Client: The target is a DUF3168 domain-containing protein from Sphingobium.

Target sequence: MSISLLVQHINALVKADPALAAINPGLVNYGIPSKLPAIYIDAVTLDTNNRTNMTFNLVYATNKMAVTEFDTAQAILEALQESHAIIASRLTPRAEPEDNVSSWLIPCIFYASKLNP

Starting minibinder: SLSPAEILMDMFDRFQNSEDPGDAKSAQKLLNRTHQFVEDNRDEVDGDPEARKVTQAIYDKGLDIMAAN

Predicted starting complex, target first:
Amino acid sequence: MSISLLVQHINALVKADPALAAINPGLVNYGIPSKLPAIYIDAVTLDTNNRTNMTFNLVYATNKMAVTEFDTAQAILEALQESHAIIASRLTPRAEPEDNVSSWLIPCIFYASKLNP
Amino acid sequence: SLSPAEILMDMFDRFQNSEDPGDAKSAQKLLNRTHQFVEDNRDEVDGDPEARKVTQAIYDKGLDIMAAN
């Protein structure tokens, strides 16, 4: 199992959903990119305890500090939940007002084995 | 009080005995609730091998149901 399968899957999900593609038209970055708004991957961990999964955060980052950004983040969570290879159920806000950044973290589990049943 | 494993098994049994246990939306809800429970009770689940086993059974079944639709 490799990080490249995770990145390929996330890029495909973002590209397939017009709303997500509008936020992040390029490839999804590992870590916060310089241009916002963006969708990026963070905190990838491989579970080695007899599991074939990875845990990671999908992060929506924006310079908008408005409550309406919750709706955008929720739409991203809902798109993830349509995947047959991802488990995601939580949306966690993180504000970084010093940097003028608002982030919404979605903790996820990725099962590469579910990409090719 | 019920253990994490007993709670997870009860959630799984209720899903399997529902009117439509092959429904993709119902499977998605089970996955979401299970993941939320595990995250809210991380230390207890990690320390209980039976709870970990039931969690993986739920995840495996739920993802397969969604893939079938």
């Amino acid at each position: 199992m490799s990080i490249s399968l995770l990145v390929q899957h996330i890029n495909a999900l973002v590209k397939a959903d017009p709303a997500l593609a509008a936020i992040n038209p390029g490839l999804v970055n590992y870590g916060i990119p310089s241009k916002l708004p963006a969708i990026y991957i963070d905190a990838v961990t491989l579970d080695t305890n007899n599991r074939t999964n990875m845990t990671f955060n999908l992060v929506y980052a924006t310079n908008k500090m408005a409550v309406t950004e919750f709706d955008t983040a929720q739409a991203i969570l809902e798109a993830l939940q349509e995947s047959h290879a991802i488990i995601a159920s939580r949306l966690t806000p993180r504000a970084e007002p010093e940097d003028n950044v608002s982030s919404w973290l979605i903790p996820c589990i990725f099962y590469a084995s579910k990409l090719n049943p | 009080s019920l253990s994490p494993a007993e709670i997870l098994m009860d959630m799984f049994d209720r899903f399997q005995n529902s009117e439509d246990p092959g429904d993709a939306k119902s499977a998605q809800k089970l996955l979401n609730r299970t993941h939320q429970f595990v995250e809210d009770n991380r230390d207890e689940v990690d320390g209980d091998p039976e709870a970990r086993k039931v969690t993986q059974a739920i995840y495996d079944k739920g993802l397969d149901i969604m893939a079938a639709n």

Consultant: Every structure and effect described here comes from a prediction model, with no binding measurements behind it.

Client: What does L63->F do to the starting binder?

Consultant: L63, on binder helix 4, rests against the target's H84, I87, Y111 and K114. The change is predicted to destabilize the complex severely. The variant cannot be placed on the target with confidence, so its contacts are unknown. Perhaps a rigid aromatic ring fits poorly where leucine sits.

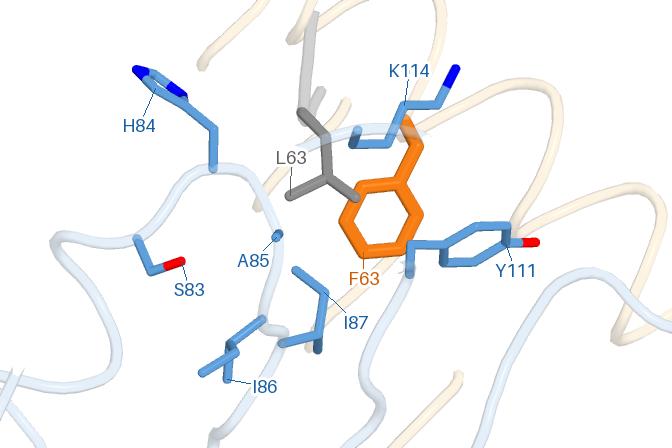
L63->F is shown near target H84, I87, Y111 and K114, with the old side chain gray, the new one orange and target residues blue. Dashes in these pictures mark polar contacts in a single prediction; the text counts only contacts that most of the models share.

Client: What about H35->A, on binder helix 2?

Consultant: H35 lies against target I87, S89 and I109 and hydrogen bonds to S89. Alanine is expected to hurt. It only grazes I87 and S89, and binder N32 and Q36 lose hold of S89 too. New contacts elsewhere, with target Q81, E82 and I87, apparently cannot compensate.

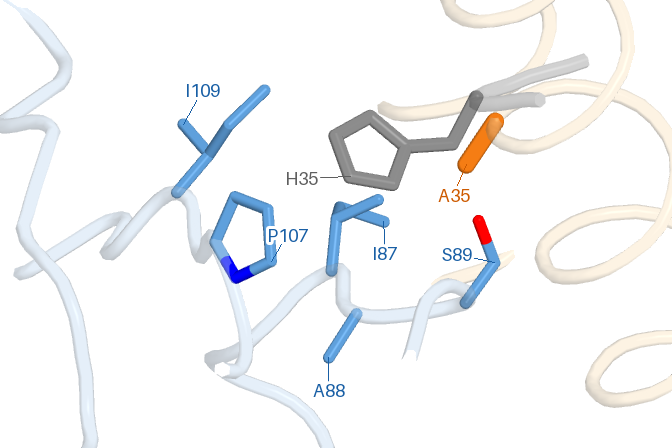
H35->A is shown with target I87, S89 and I109.

Client: And Q36->L together with M66->L?

Consultant: Q36, on helix 2, touches target S89 and hydrogen bonds to its backbone, while M66, on helix 4, meets target E82 and H84. The pair is computed to be unfavorable, so the start remains the running best. L36 contacts target S89 and R90 without that bond. Hydrogen bonds form from L66's backbone to H84 and from binder N32 to S89, but binder Q28 and N32 lose theirs to target Q81. The losses may outweigh the gains, though neither change can be blamed alone.

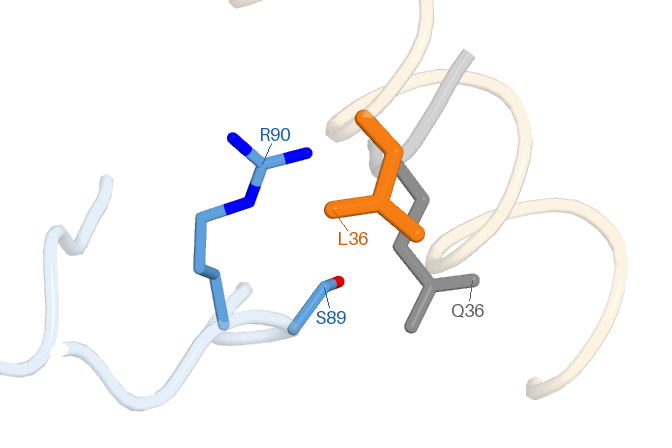
Q36->L is shown beside target S89 and R90.

Client: How does Q28->R fare?

Consultant: Q28, on helix 2, leans on target Q81 and hydrogen bonds to its backbone. Arginine is predicted to strengthen binding, and this variant becomes the running best. R28 keeps those contacts and adds a hydrogen bond to the backbone of target S83. Its length and guanidinium group probably suit the backbone carbonyls of this loop.

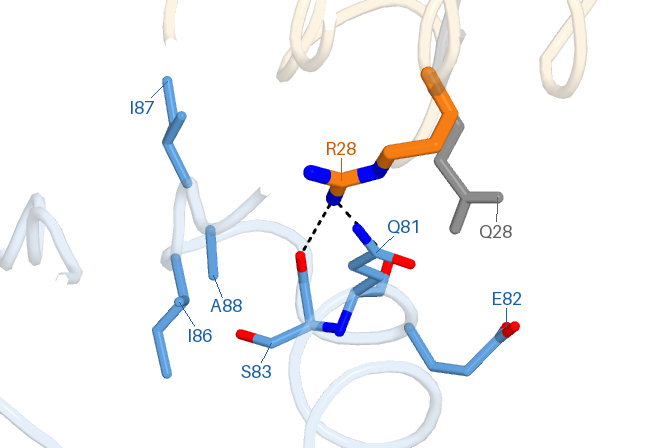
Q28->R is shown with target Q81, S83 and I86.

Client: Suppose R28->L is combined with Y59->W.

Consultant: R28 bonds to the target backbone at Q81 and S83, and Y59, on helix 4, sits against target I87, I109 and Y111. This variant is predicted to impair binding greatly. No reliable arrangement of the complex emerges. Leucine cannot make arginine's side-chain hydrogen bonds, and tryptophan may crowd the hydrophobic patch, but their effects cannot be separated.

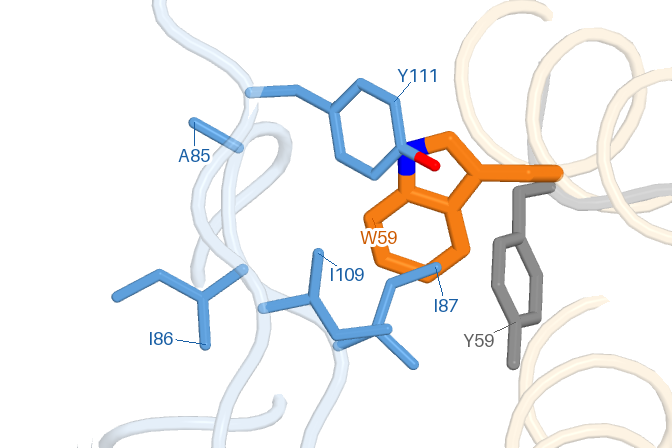
Y59->W is shown near target I87, I109 and Y111, with the variant laid onto the earlier design's pose.

Client: What happens with H35->F?

Consultant: In the running best, H35 touches target I87, A88, S89 and I109 and hydrogen bonds to S89. Phenylalanine is computed to be highly unfavorable, leaving the binder's placement uncertain. Taken with the alanine variant, this suggests that the site needs histidine's combination of a compact ring and a hydrogen-bonding nitrogen.

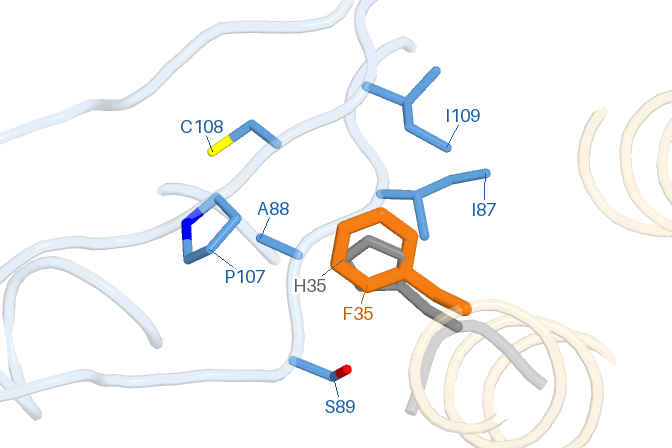
H35->F is shown among target I87, A88, S89 and I109.

Client: How about L31->M with R52->E?

Consultant: L31, on helix 2, only brushes target I87, and R52, on helix 4, forms a salt bridge with target D47. Together the changes are predicted to stabilize the complex, and both join R28 in the running best. M31 settles against I87, while E52 has no lasting target contact. Closer packing by the flexible methionine may outweigh the lost salt bridge, but neither change is seen in isolation.

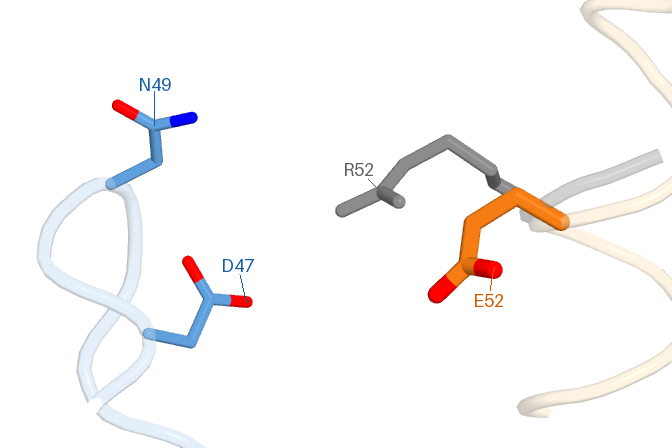
R52->E is shown with target D47 and N49.

Client: What does S26->T do?

Consultant: S26, on helix 2, makes no persistent contact with the target. The change is expected to help, and it is carried into the running best. T26 makes no such contact either, so the interface contacts do not explain the gain.

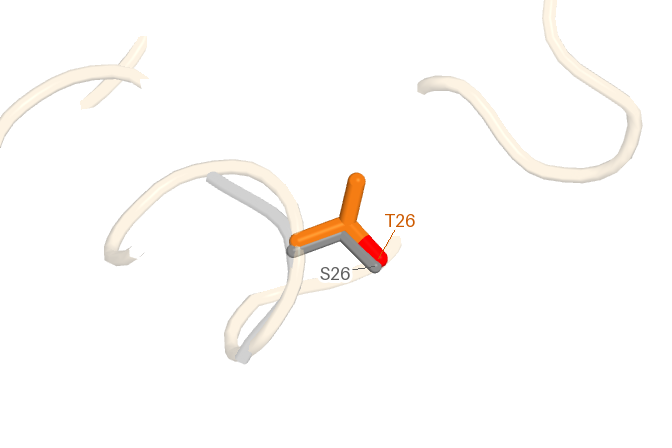
S26->T is shown with no target residue close enough to draw.

Client: And Q36->R?

Consultant: Q36 now touches target S89 and R90 and hydrogen bonds to the S89 backbone. Arginine is predicted to weaken binding, so glutamine stays. R36 preserves those contacts but brings a positive charge close to target R90, and repulsion is the likely cost.

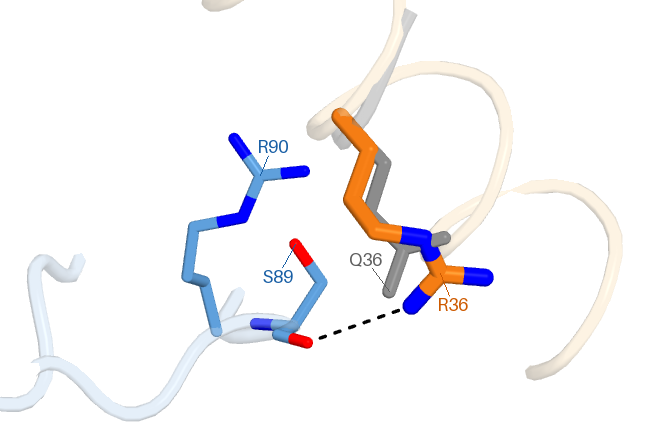
Q36->R is shown next to target S89 and R90.

Client: What comes of E52->D?

Consultant: In the running best, binder E52 sits near target D47, which is also negative. The change is predicted to leave binding about the same, and E52 is retained. D52 has no regular target partner, and binder N32 gains a hydrogen bond to target Q81. The nearby like charges seem to cost little here.

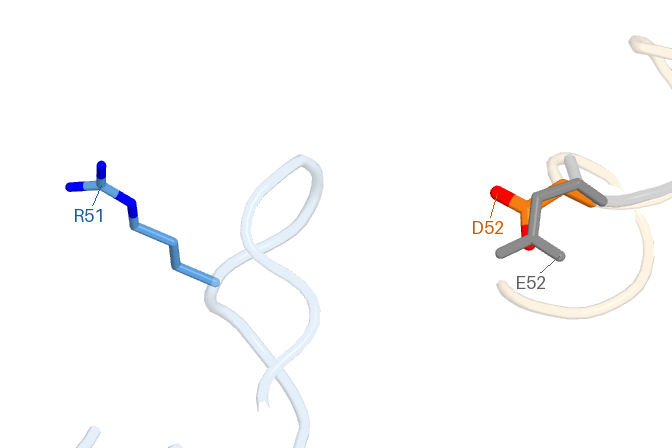
E52->D is shown with target R51.

Client: What about Q56->Y?

Consultant: Q56, on helix 4, hydrogen bonds to target Y111. Tyrosine is expected to hurt badly. The prediction gives no dependable binding position. A bulky ring may be unable to reproduce the bond made by glutamine's flexible amide.

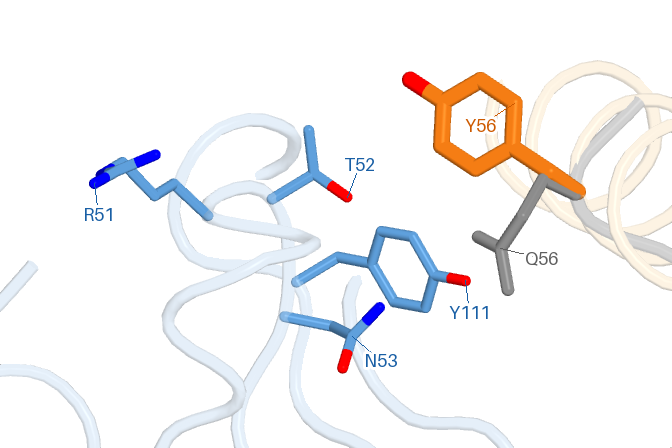
Q56->Y is shown near target R51, N53 and Y111.

Client: And if L63->V comes with M66->I?

Consultant: Binder L63 nestles among target H84, A85, I87, Y111 and K114, and M66 lies against target E82 and H84. The pair is predicted to weaken binding sharply. The model cannot settle on how the chains meet. Both new residues branch close to the backbone, which could shorten their reach and suit the helix less well, though either might be responsible.

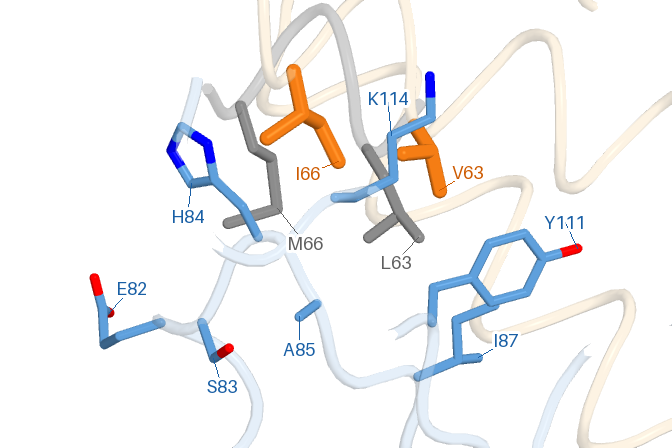
L63->V and M66->I are shown with target E82, H84, I87, Y111 and K114.

Client: How does Q36->L do by itself?

Consultant: Q36 contacts target S89 and R90, with its hydrogen bond to the S89 backbone. On this running best, leucine is computed to be strongly unfavorable. It still touches both residues but loses the bond, while binder M66 gains a backbone hydrogen bond to target H84. Considering the arginine variant too, the position seems to favor a hydrogen-bonding side chain without positive charge.

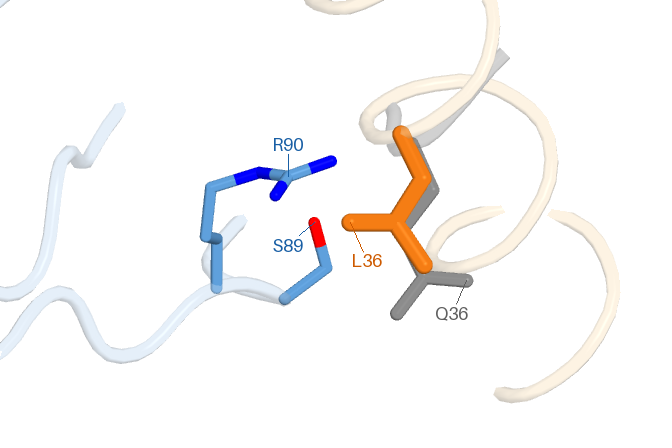
Q36->L is shown alongside target S89 and R90.

Client: What is the prediction for L63->W?

Consultant: L63 occupies the space bounded by target H84, A85, I87, Y111 and K114. Tryptophan is predicted to destabilize the complex greatly, and no trustworthy placement results. Phenylalanine behaves similarly, as does valine in a paired change, so leucine's size and shape probably matter beyond its hydrophobicity.

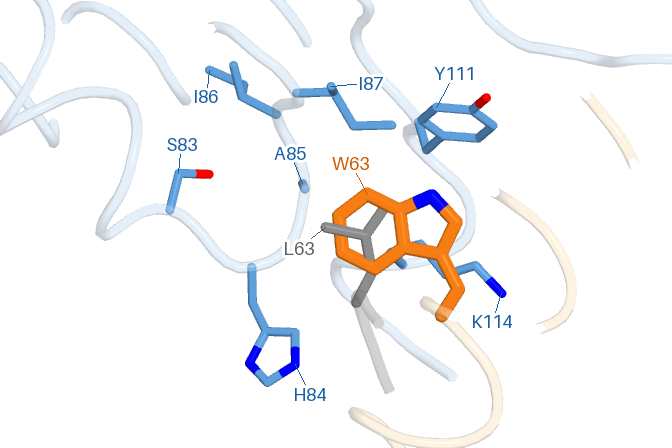
L63->W is shown among target H84, A85, I87, Y111 and K114.

Client: What about R28->Q plus D40->N?

Consultant: R28 now hydrogen bonds to the target backbone at Q81, S83 and I86, and D40, on helix 2, forms a salt bridge with target R90. These changes are predicted to impair binding severely. The complex is too uncertain for contacts to be read. Glutamine gives up arginine's reach and asparagine removes the charge facing R90, so both may contribute.

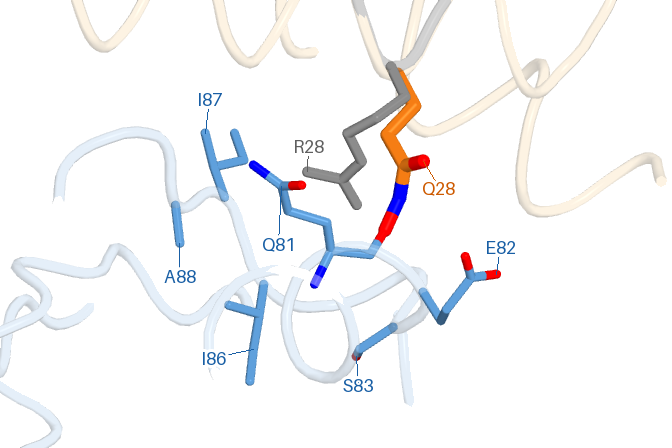
R28->Q is shown with target Q81, S83 and I86.

Client: And M66->T?

Consultant: M66 rests on target E82 and H84. Threonine is expected to hurt a great deal. It hydrogen bonds to H84 in place of that packing, and binder H35 no longer lies snugly against target S89. A short polar side chain seems a poor substitute for methionine's long nonpolar surface.

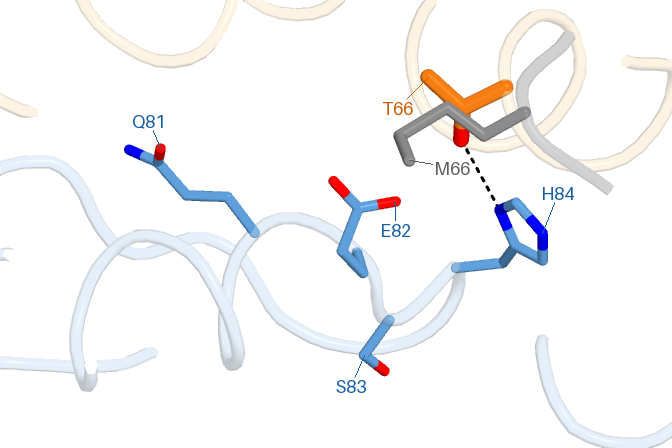
M66->T is shown near target E82 and H84.

Client: How does M31->W with Q56->M turn out?

Consultant: Binder M31 touches target I87, and Q56 hydrogen bonds to target Y111. The combination is computed to be very unfavorable, with no credible bound arrangement. Tryptophan may be too large beside I87, and methionine lacks glutamine's amide, but the share of each is unknown.

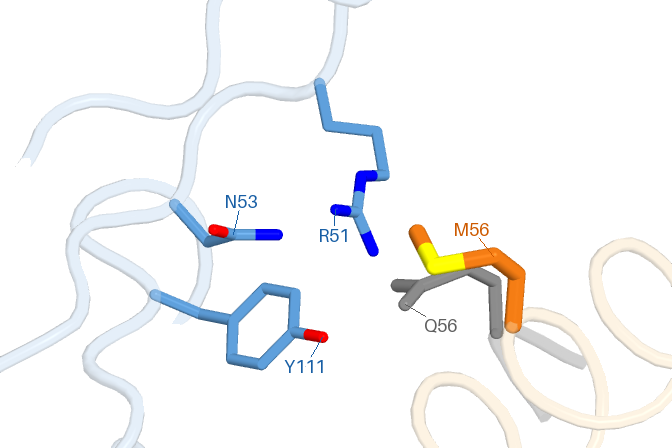
Q56->M is shown near target R51, N53 and Y111, with the variant laid onto the earlier design's pose.

Client: Which design is best overall?

Consultant: It is the one carrying S26->T, Q28->R, L31->M and R52->E, which together are predicted to improve binding greatly over the start. Its interface is modelled with confidence.

Final sequence: SLSPAEILMDMFDRFQNSEDPGDAKTARKLMNRTHQFVEDNRDEVDGDPEAEKVTQAIYDKGLDIMAAN

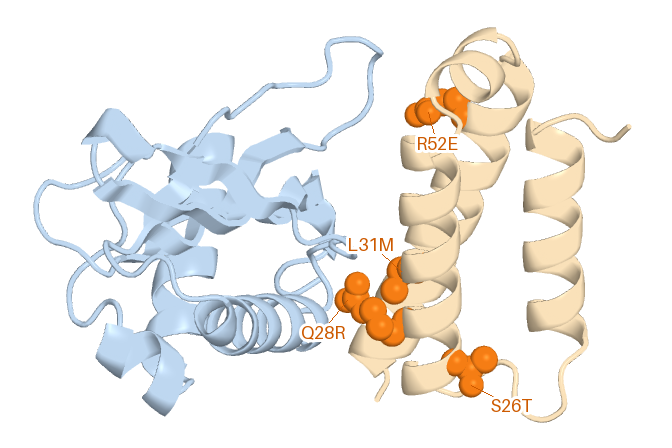
The whole final complex is shown with the target pale blue, the binder pale orange and the side chains that differ from the start as orange spheres.

Client: What does this target want from a binder?

Consultant: The predictions favor close packing around target I87, bordered by hydrogen bonds and complementary charges. On binder helix 2, that means a long donor, R28, reaching the target backbone at Q81, S83 and I86, with a small polar ring, H35, and a neutral amide, Q36, both bonding to target S89. Binder M31 covers target I87 and D40 pairs with target R90, although neither position is varied alone.

On helix 4, they favor the amide of Q56 facing target Y111, leucine at 63 among target H84, I87 and Y111, and the long nonpolar M66 against target E82 and H84. The modelled interface also has the aromatic Y59 over target I87, I109 and Y111, and the acidic D60 and D64 paired with target K114. Binder T26 is favored for reasons the contacts leave open, and either acid serves at 52.

The predictions argue against aromatic replacements at binder positions 35, 56 and 63, a positive charge or leucine at 36, and shrinking H35 to alanine or M66 to threonine.